The target is a GyrI-like domain-containing protein from Micrococcales, possibly just one domain of it: MFEVLVREVPEQTVLAEQRHVTVDAISGLISEVVDRQRAAIEAAGGSGAAPSVIYHGVVDEVADGPVEVCTPVDPALLERVGLAARVEPAHREAYVSIPKPLVEFPAILTAYDAVEKWIGEHGETIIGSPREVYFGDFEAAGPEEPVVDIAFPIASR

The starting design is a 93-residue minibinder: QRYADPNVRITRAELREIVRRAYSSPGAARYAAQLYRTIVEALEENGLLKGGDVIDVKNVSPSIFPGSPEFRALLYELLMTALAKAARVRAAQ

Predicted starting complex, target first:
């Protein structure tokens, strides 16, 4: 059983790369963009923040998104980093935290379902694109240690 | 909502479209094809799939599906929704 939680997310400056890809290309795209964003921040003297993958449109065998890969960045580093950036607005979100064994089909789908069900049952309204927040150390994490949040932006009270 | 007739036929194309529509939300859509294939494989393994493009389904239960109880329930409800929609379309023709 998933524990669905709610949090306030402050406004953040993020490196942001948006692409149109179908499901076959998505994992390669995510890997490439995350690595590029991380490397640019480190070269500018910053250090690791959790990347997010935001699904703005449907991705399947024929539908191609768009999908956006974001990494929070200190605005003071933007000129040195030199990659595209935007402001992610402050928002409220419902989410579940899941450990590494659950970050794959079919378990990950049941996590999505749990958050959406909770949102409906508690009278909340989805107002934005769902995202996967990769905050954990996949290499070091134990099997019960959470590594990803599945999050849905929801309307303010 | 009640599913009226366990003998309602549905084509593979109809099932695929219903699954696609049910999981058309952004993050979940990535898994629609896998859900469809999982349903079809379970039907084939249990002798419930007939005629190539036509599914003649009887006595479907969650137990034919793989995975956790939650995943089995999800697949079952998706299939039963598809069967109900197929029955309504045929009744309207």
């Amino acid at each position: 059983m998933f524990e669905v939680l709610v949090r306030e997310v402050p406004e953040q400056t993020v490196l942001a790369e948006q692409r149109h890809v179908t499901v076959d290309a998505i994992s390669g795209l995510i890997s490439e963009v995350v690595d590029r964003q991380r490397a640019a921040i480190e070269a500018a003297g910053g250090s690791g923040a959790a990347p997010s993958v935001i699904y703005h449109g449907v991705v399947d065998e024929v539908a191609d998104g768009p999908v956006e890969v974001c990494t929070p960045v200190d605005p003071a580093l933007l000129e040195r980093v030199g990659l595209a950036a935007r402001v992610e607005p402050a928002h409220r979100e419902a989410y579940v935290s899941i450990p590494k064994p659950l970050v794959e089909f079919p378990a990950i789908l049941t996590a999505y379902d749990a958050v959406e069900k909770w949102i409906g049952e508690h009278g909340e309204t989805i107002i934005g694109s769902p995202r996967e927040v990769y905050f954990g150390d996949f290499e070091a994490a134990g099997p019960e240690e959470p590594v990803v949040d599945i999050a849905f932006p929801i309307a303010s009270r | 909502q009640r599913y009226a007739d366990p003998n309602v036929r549905i084509t593979r194309a109809e099932l695929r479209e219903i699954v696609r529509r049910a999981y058309s939300s952004p993050g979940a859509a990535r898994y629609a094809a896998q859900l469809y294939r999982t349903i079809v494989e379970a039907l084939e393994e249990n002798g419930l799939l007939k005629g190539g493009d036509v599914i003649d389904v009887k006595n479907v239960s969650p137990s034919i599906f793989p995975g956790s109880p939650e995943f089995r329930a999800l697949l079952y409800e998706l299939l039963m929704t598809a069967l109900a929609k197929a029955a309504r379309v045929r009744a309207a023709q």

The site centers on a target helix running from about Pro106 to Glu116, preceded by Phe105. Nearby lie Tyr55, Glu132 and Phe152 on strands, and a loop from Gly57 to Glu61. The binder meets this surface mainly with its second and third helices and the loop before the second.

Structures and affinity changes here all come from a computer model, and none is measured. Each candidate is made from, and compared with, the best design so far: the incumbent.

## Candidate 1: position 34

Gln34, in the binder's second helix, rests against the target's Phe105. What does Gln34Tyr do?

Prediction: Affinity is expected to fall sharply. The model cannot place the binder with confidence, so there are no new contacts to read. A rigid ring may simply not fit here.

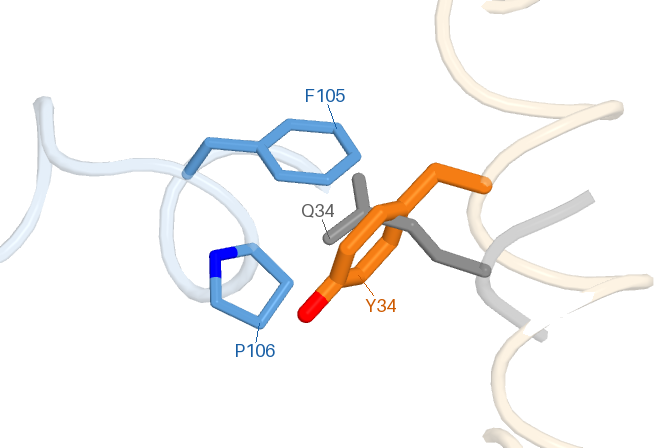
Gln34Tyr beside target Phe105 and Pro106, with the old side chain gray, the new one orange and target residues blue. Here and below, any dashes link polar atoms that lie close in one sampled model; only those that persist from model to model count as bonds in the text.

## Candidate 2: positions 28 and 64

Ala28, in the second helix, grazes the target's Leu109 and Tyr112, while loop residue Ile64 has no steady partner. How does Ala28Gly/Ile64Thr fare?

Prediction: Predicted affinity rises substantially, and this becomes the incumbent. Gly28 only brushes Leu109, and Thr64 stays off the target. Elsewhere, binder Arg20 gains contact with target Asp60, but other contacts vanish, leaving the gain unexplained.

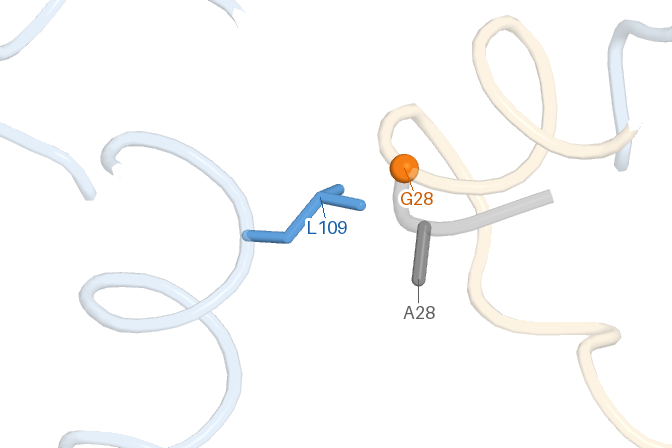
Ala28Gly near target Leu109.

## Candidate 3: positions 20 and 23

Arg20, in the first helix, forms a salt bridge with the target's Asp60 and touches Val62. Tyr23, in the following loop, lies against target Leu109. What about Arg20Phe/Tyr23Ile?

Prediction: Predicted affinity decreases steeply, and no reliable bound arrangement emerges. Losing either the charge pair or the tyrosine ring could be responsible.

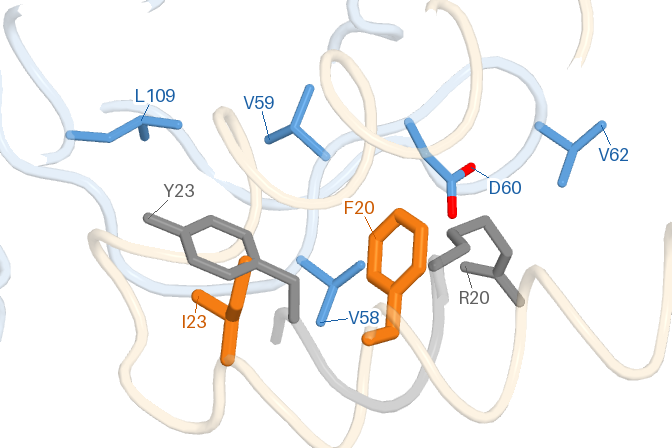
Arg20Phe/Tyr23Ile with target Val58, Val59, Asp60, Val62 and Leu109.

## Candidate 4: position 71

Phe71, in the third helix, contacts the target's Phe105, Pro106 and Thr110. What follows from Phe71Glu?

Prediction: Predicted affinity increases, giving a new incumbent. Glu71 hardly reaches Pro106, but binder Leu74 now meets it. Binder Arg37 gains a salt bridge to target Glu61, while binder Arg16 and Arg20 lose theirs. Removing the ring may let the binder settle differently.

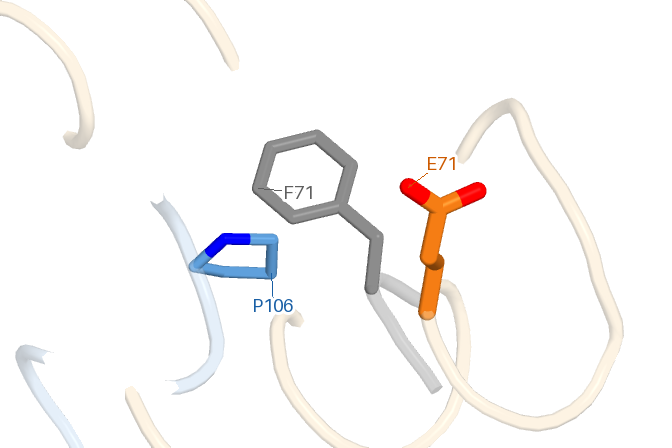
Phe71Glu near target Pro106, with the old binder laid onto the new pose.

## Candidate 5: position 30

Arg30, in the second helix, touches the target's Val23, Ile26 and Val59, hydrogen-bonds to Tyr55 and Tyr112, and pairs with Glu132. How does Arg30Phe compare?

Prediction: The substitution is expected to reduce affinity. Phe30 keeps those three hydrophobic contacts and a backbone hydrogen bond to Val59, but loses the side-chain hydrogen bonds and salt bridge. The pocket apparently rewards arginine's charged tip.

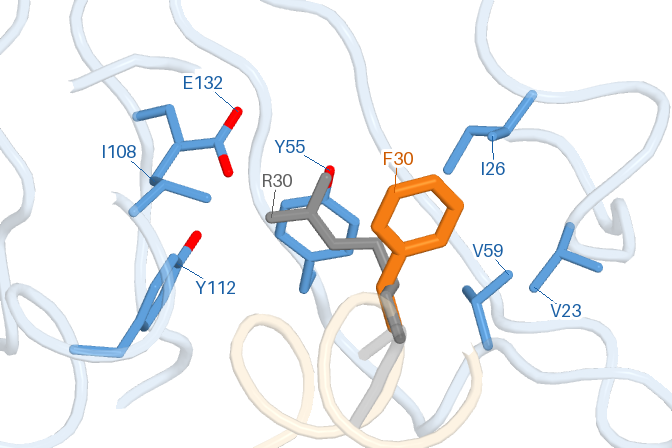
Arg30Phe among target Val23, Ile26, Tyr55, Val59, Tyr112 and Glu132.

## Candidate 6: positions 25 and 27

Loop residue Ser25 hydrogen-bonds to the target's Glu116 and touches Phe152. Gly27, opening the second helix, skims target Tyr55, Tyr112 and Pro130. What does Ser25Asp/Gly27Pro bring?

Prediction: Predicted affinity falls a long way. Pro27 sits more snugly against those three residues, but Asp25 puts a negative charge beside Glu116, and binder Arg30 loses its bridge to target Glu132. Repulsion is plausible, though the proline may contribute.

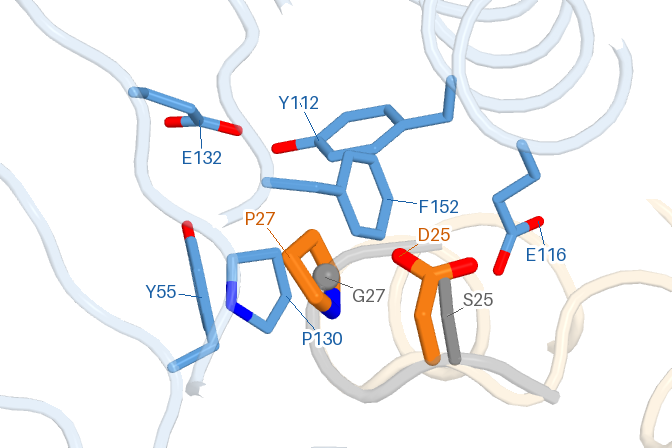
Ser25Asp/Gly27Pro with target Tyr55, Tyr112, Glu116, Pro130, Glu132 and Phe152.

## Candidate 7: position 26

The binder's loop residue Pro26 nestles against the target's Tyr55, Gly57 and Pro130. Where does Pro26Gln lead?

Prediction: A large decrease in predicted affinity follows. Gln26 brushes these residues and their neighbors without settling on any. Proline's compact ring probably both fills the hollow and stiffens the loop.

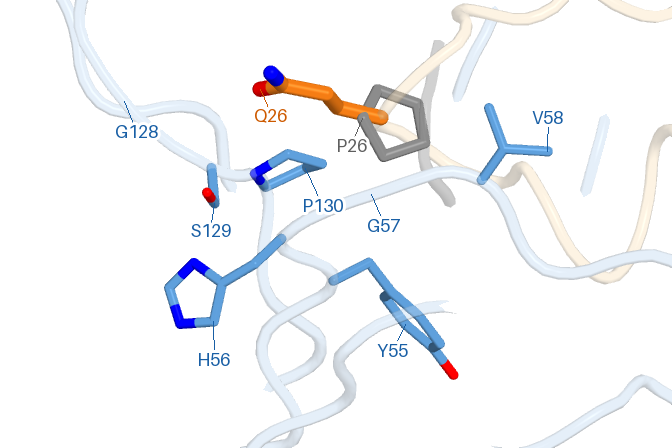
Pro26Gln between target Tyr55 to Val58 and Gly128 to Pro130.

## Candidate 8: position 28

The incumbent's Gly28 makes only glancing contact with the target's Leu109 and Tyr112. What happens with the reversion Gly28Ala?

Prediction: Predicted affinity rises, and the alanine is carried forward. Its methyl group now rests on Tyr112, and alanine generally steadies a helix better than glycine. This suggests Ile64Thr drove candidate 2's gain, although the background has changed since.

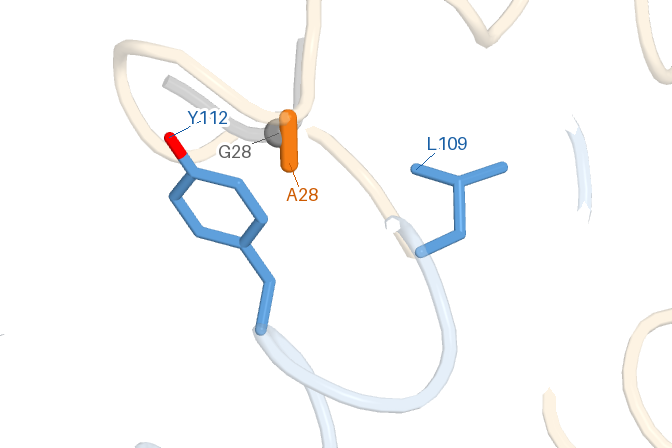
Gly28Ala beside target Leu109 and Tyr112.

## Candidate 9: positions 81 and 90

In the third helix, Thr81 just reaches the target's Asp113, and Arg90 has no lasting contact. How does Thr81Ile/Arg90Glu do?

Prediction: The pair is expected to enhance affinity and becomes the incumbent. Ile81 lies against Asp113, while Glu90 remains clear of the target. The added packing may help, but neither substitution is tested alone.

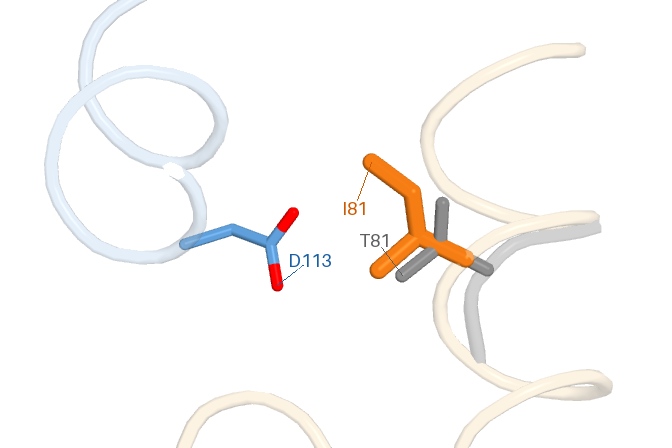
Thr81Ile beside target Asp113.

## Candidate 10: positions 23 and 81

The binder's Tyr23 leans on target Leu109, and its Ile81 on target Asp113. What is the effect of Tyr23Phe/Ile81Asp?

Prediction: Predicted affinity falls heavily. Phe23 preserves the Leu109 contact, whereas Asp81 brings its negative charge close to Asp113. That repulsion is the likelier cause, though the missing tyrosine hydroxyl could matter too.

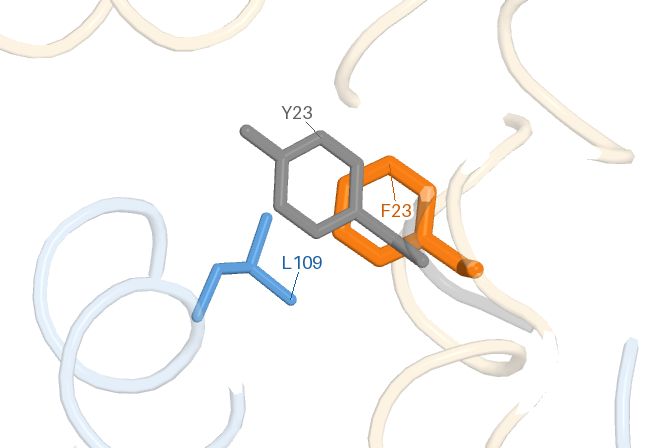
Tyr23Phe beside target Leu109.

## Candidate 11: positions 37 and 78

Arg37, in the second helix, forms a salt bridge with the target's Glu61. Leu78, in the third, covers target Pro106, Leu109 and Thr110. What comes of Arg37Tyr/Leu78Trp?

Prediction: The model predicts a major decrease in affinity. Tyr37 touches Glu61 without pairing charges. Trp78 adds contact with target Ala107 and a hydrogen bond to Thr110, yet binder Arg30 loses its hold on target Val23, Val59 and Tyr112. The lost bridge or a bulk-driven shift could be to blame.

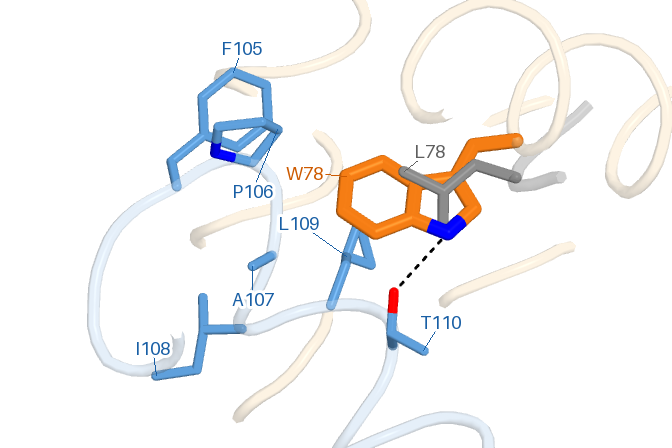
Leu78Trp against target Phe105 through Thr110.

## Candidate 12: positions 10 and 63

Neither Ile10, in the binder's first strand, nor Ser63, in a loop, steadily touches the target. What does Ile10Val/Ser63Ala change?

Prediction: Predicted affinity stays about level, and the incumbent remains. Both new residues also stay off the target, which fits a neutral result for such conservative substitutions.

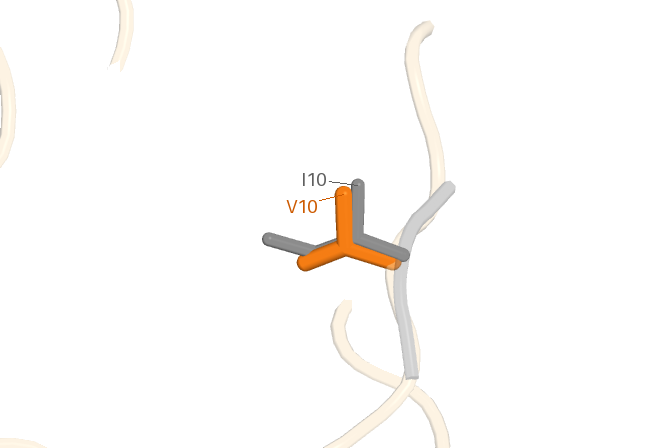
Ile10Val, with no target residue close enough to draw.

## Candidate 13: position 29

Ala29, in the second helix, sits against the target's Val58. How does Ala29Leu turn out?

Prediction: Predicted affinity decreases markedly. Leu29 still touches Val58, but the neighboring binder Arg30 loses contact with target Val23 and its hydrogen bond to Tyr112. The larger side chain probably nudges the arginine out of position.

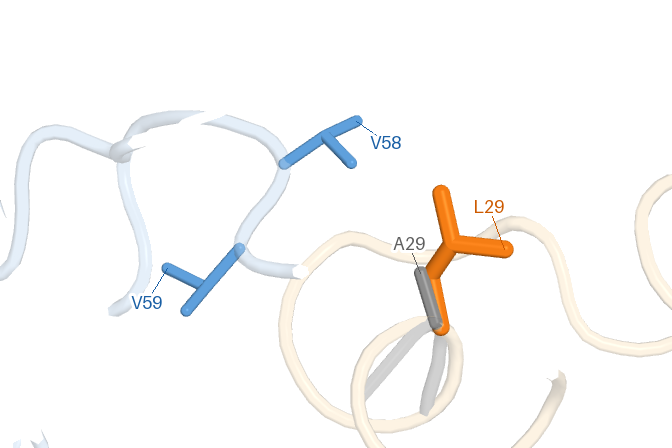
Ala29Leu beside target Val58 and Val59.

## Candidate 14: position 35

Leu35, also in the second helix, spans the target's Phe105 and Leu109. What does Leu35Met do?

Prediction: Affinity is predicted to fall. Met35 keeps only Phe105, and binder Leu74 loses target Pro106. Branched leucine seems to fill this hydrophobic patch better than a slender, flexible chain.

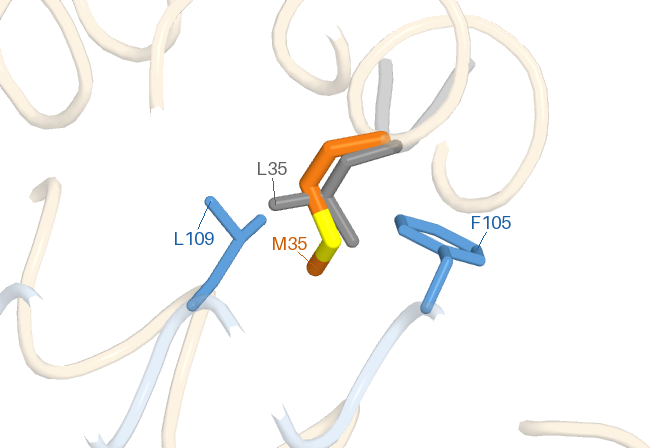
Leu35Met with target Phe105 and Leu109.

## Candidate 15: positions 75 and 85

In the third helix, Leu75 touches the target's Pro106, and Lys85 forms a salt bridge with target Asp113. What results from Leu75Met/Lys85Phe?

Prediction: The pair is expected to reduce affinity greatly. Met75 retains Pro106, but Phe85 finds no steady partner, and binder Arg30 again loses target Val23 and Tyr112. The broken salt bridge is a likely contributor, though the methionine cannot be cleared.

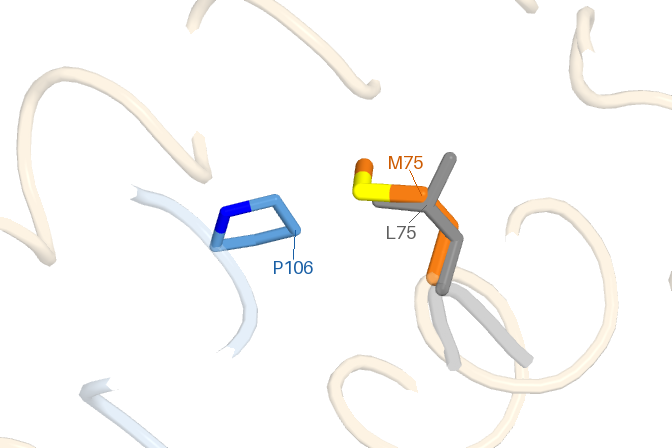
Leu75Met beside target Pro106.

## What this target wants

The best design is candidate 9, which carries Ile64Thr/Phe71Glu/Thr81Ile/Arg90Glu. Its modelled interface is confident, and its predicted affinity is far above that of the start.

Its sequence is: QRYADPNVRITRAELREIVRRAYSSPGAARYAAQLYRTIVEALEENGLLKGGDVIDVKNVSPSTFPGSPEERALLYELLMIALAKAARVEAAQ

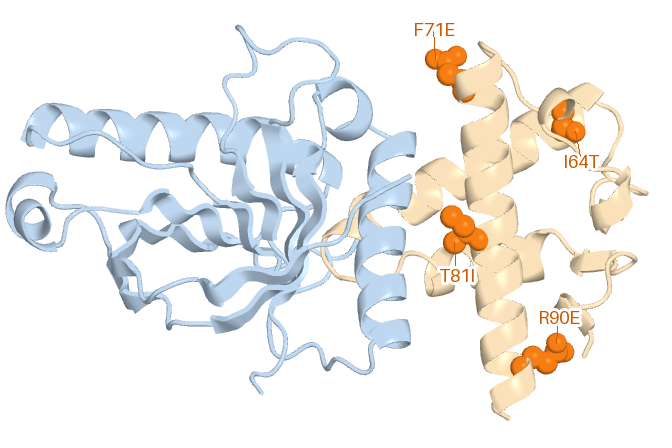
The final complex, with the target pale blue, the binder pale orange and side chains that differ from the start as orange spheres.

The predictions favor a binder anchored by Arg30, whose tip engages the target's Tyr55, Tyr112 and Glu132. Just before it, they prefer proline at binder position 26 and alanines at 28 and 29.

The target's Phe105, Pro106 and Leu109 form a hydrophobic patch, covered by the binder's Tyr23, Tyr31, Gln34, Leu35, Leu74, Leu75 and Leu78. Fit appears to count for more than bulk: the predictions prefer glutamine to tyrosine at 34, leucine to methionine at 35, and glutamate to phenylalanine at 71.

Around the acidic rim, the favored design sets Ser25 against target Glu116, Arg37 against Glu61, and Ile81 and Lys85 against Asp113. This evidence comes from paired substitutions, so it is less certain. On balance, the predictions favor keeping those salt bridges, avoiding negative charges at binder positions 25 and 81, and adding no bulk that might dislodge Arg30.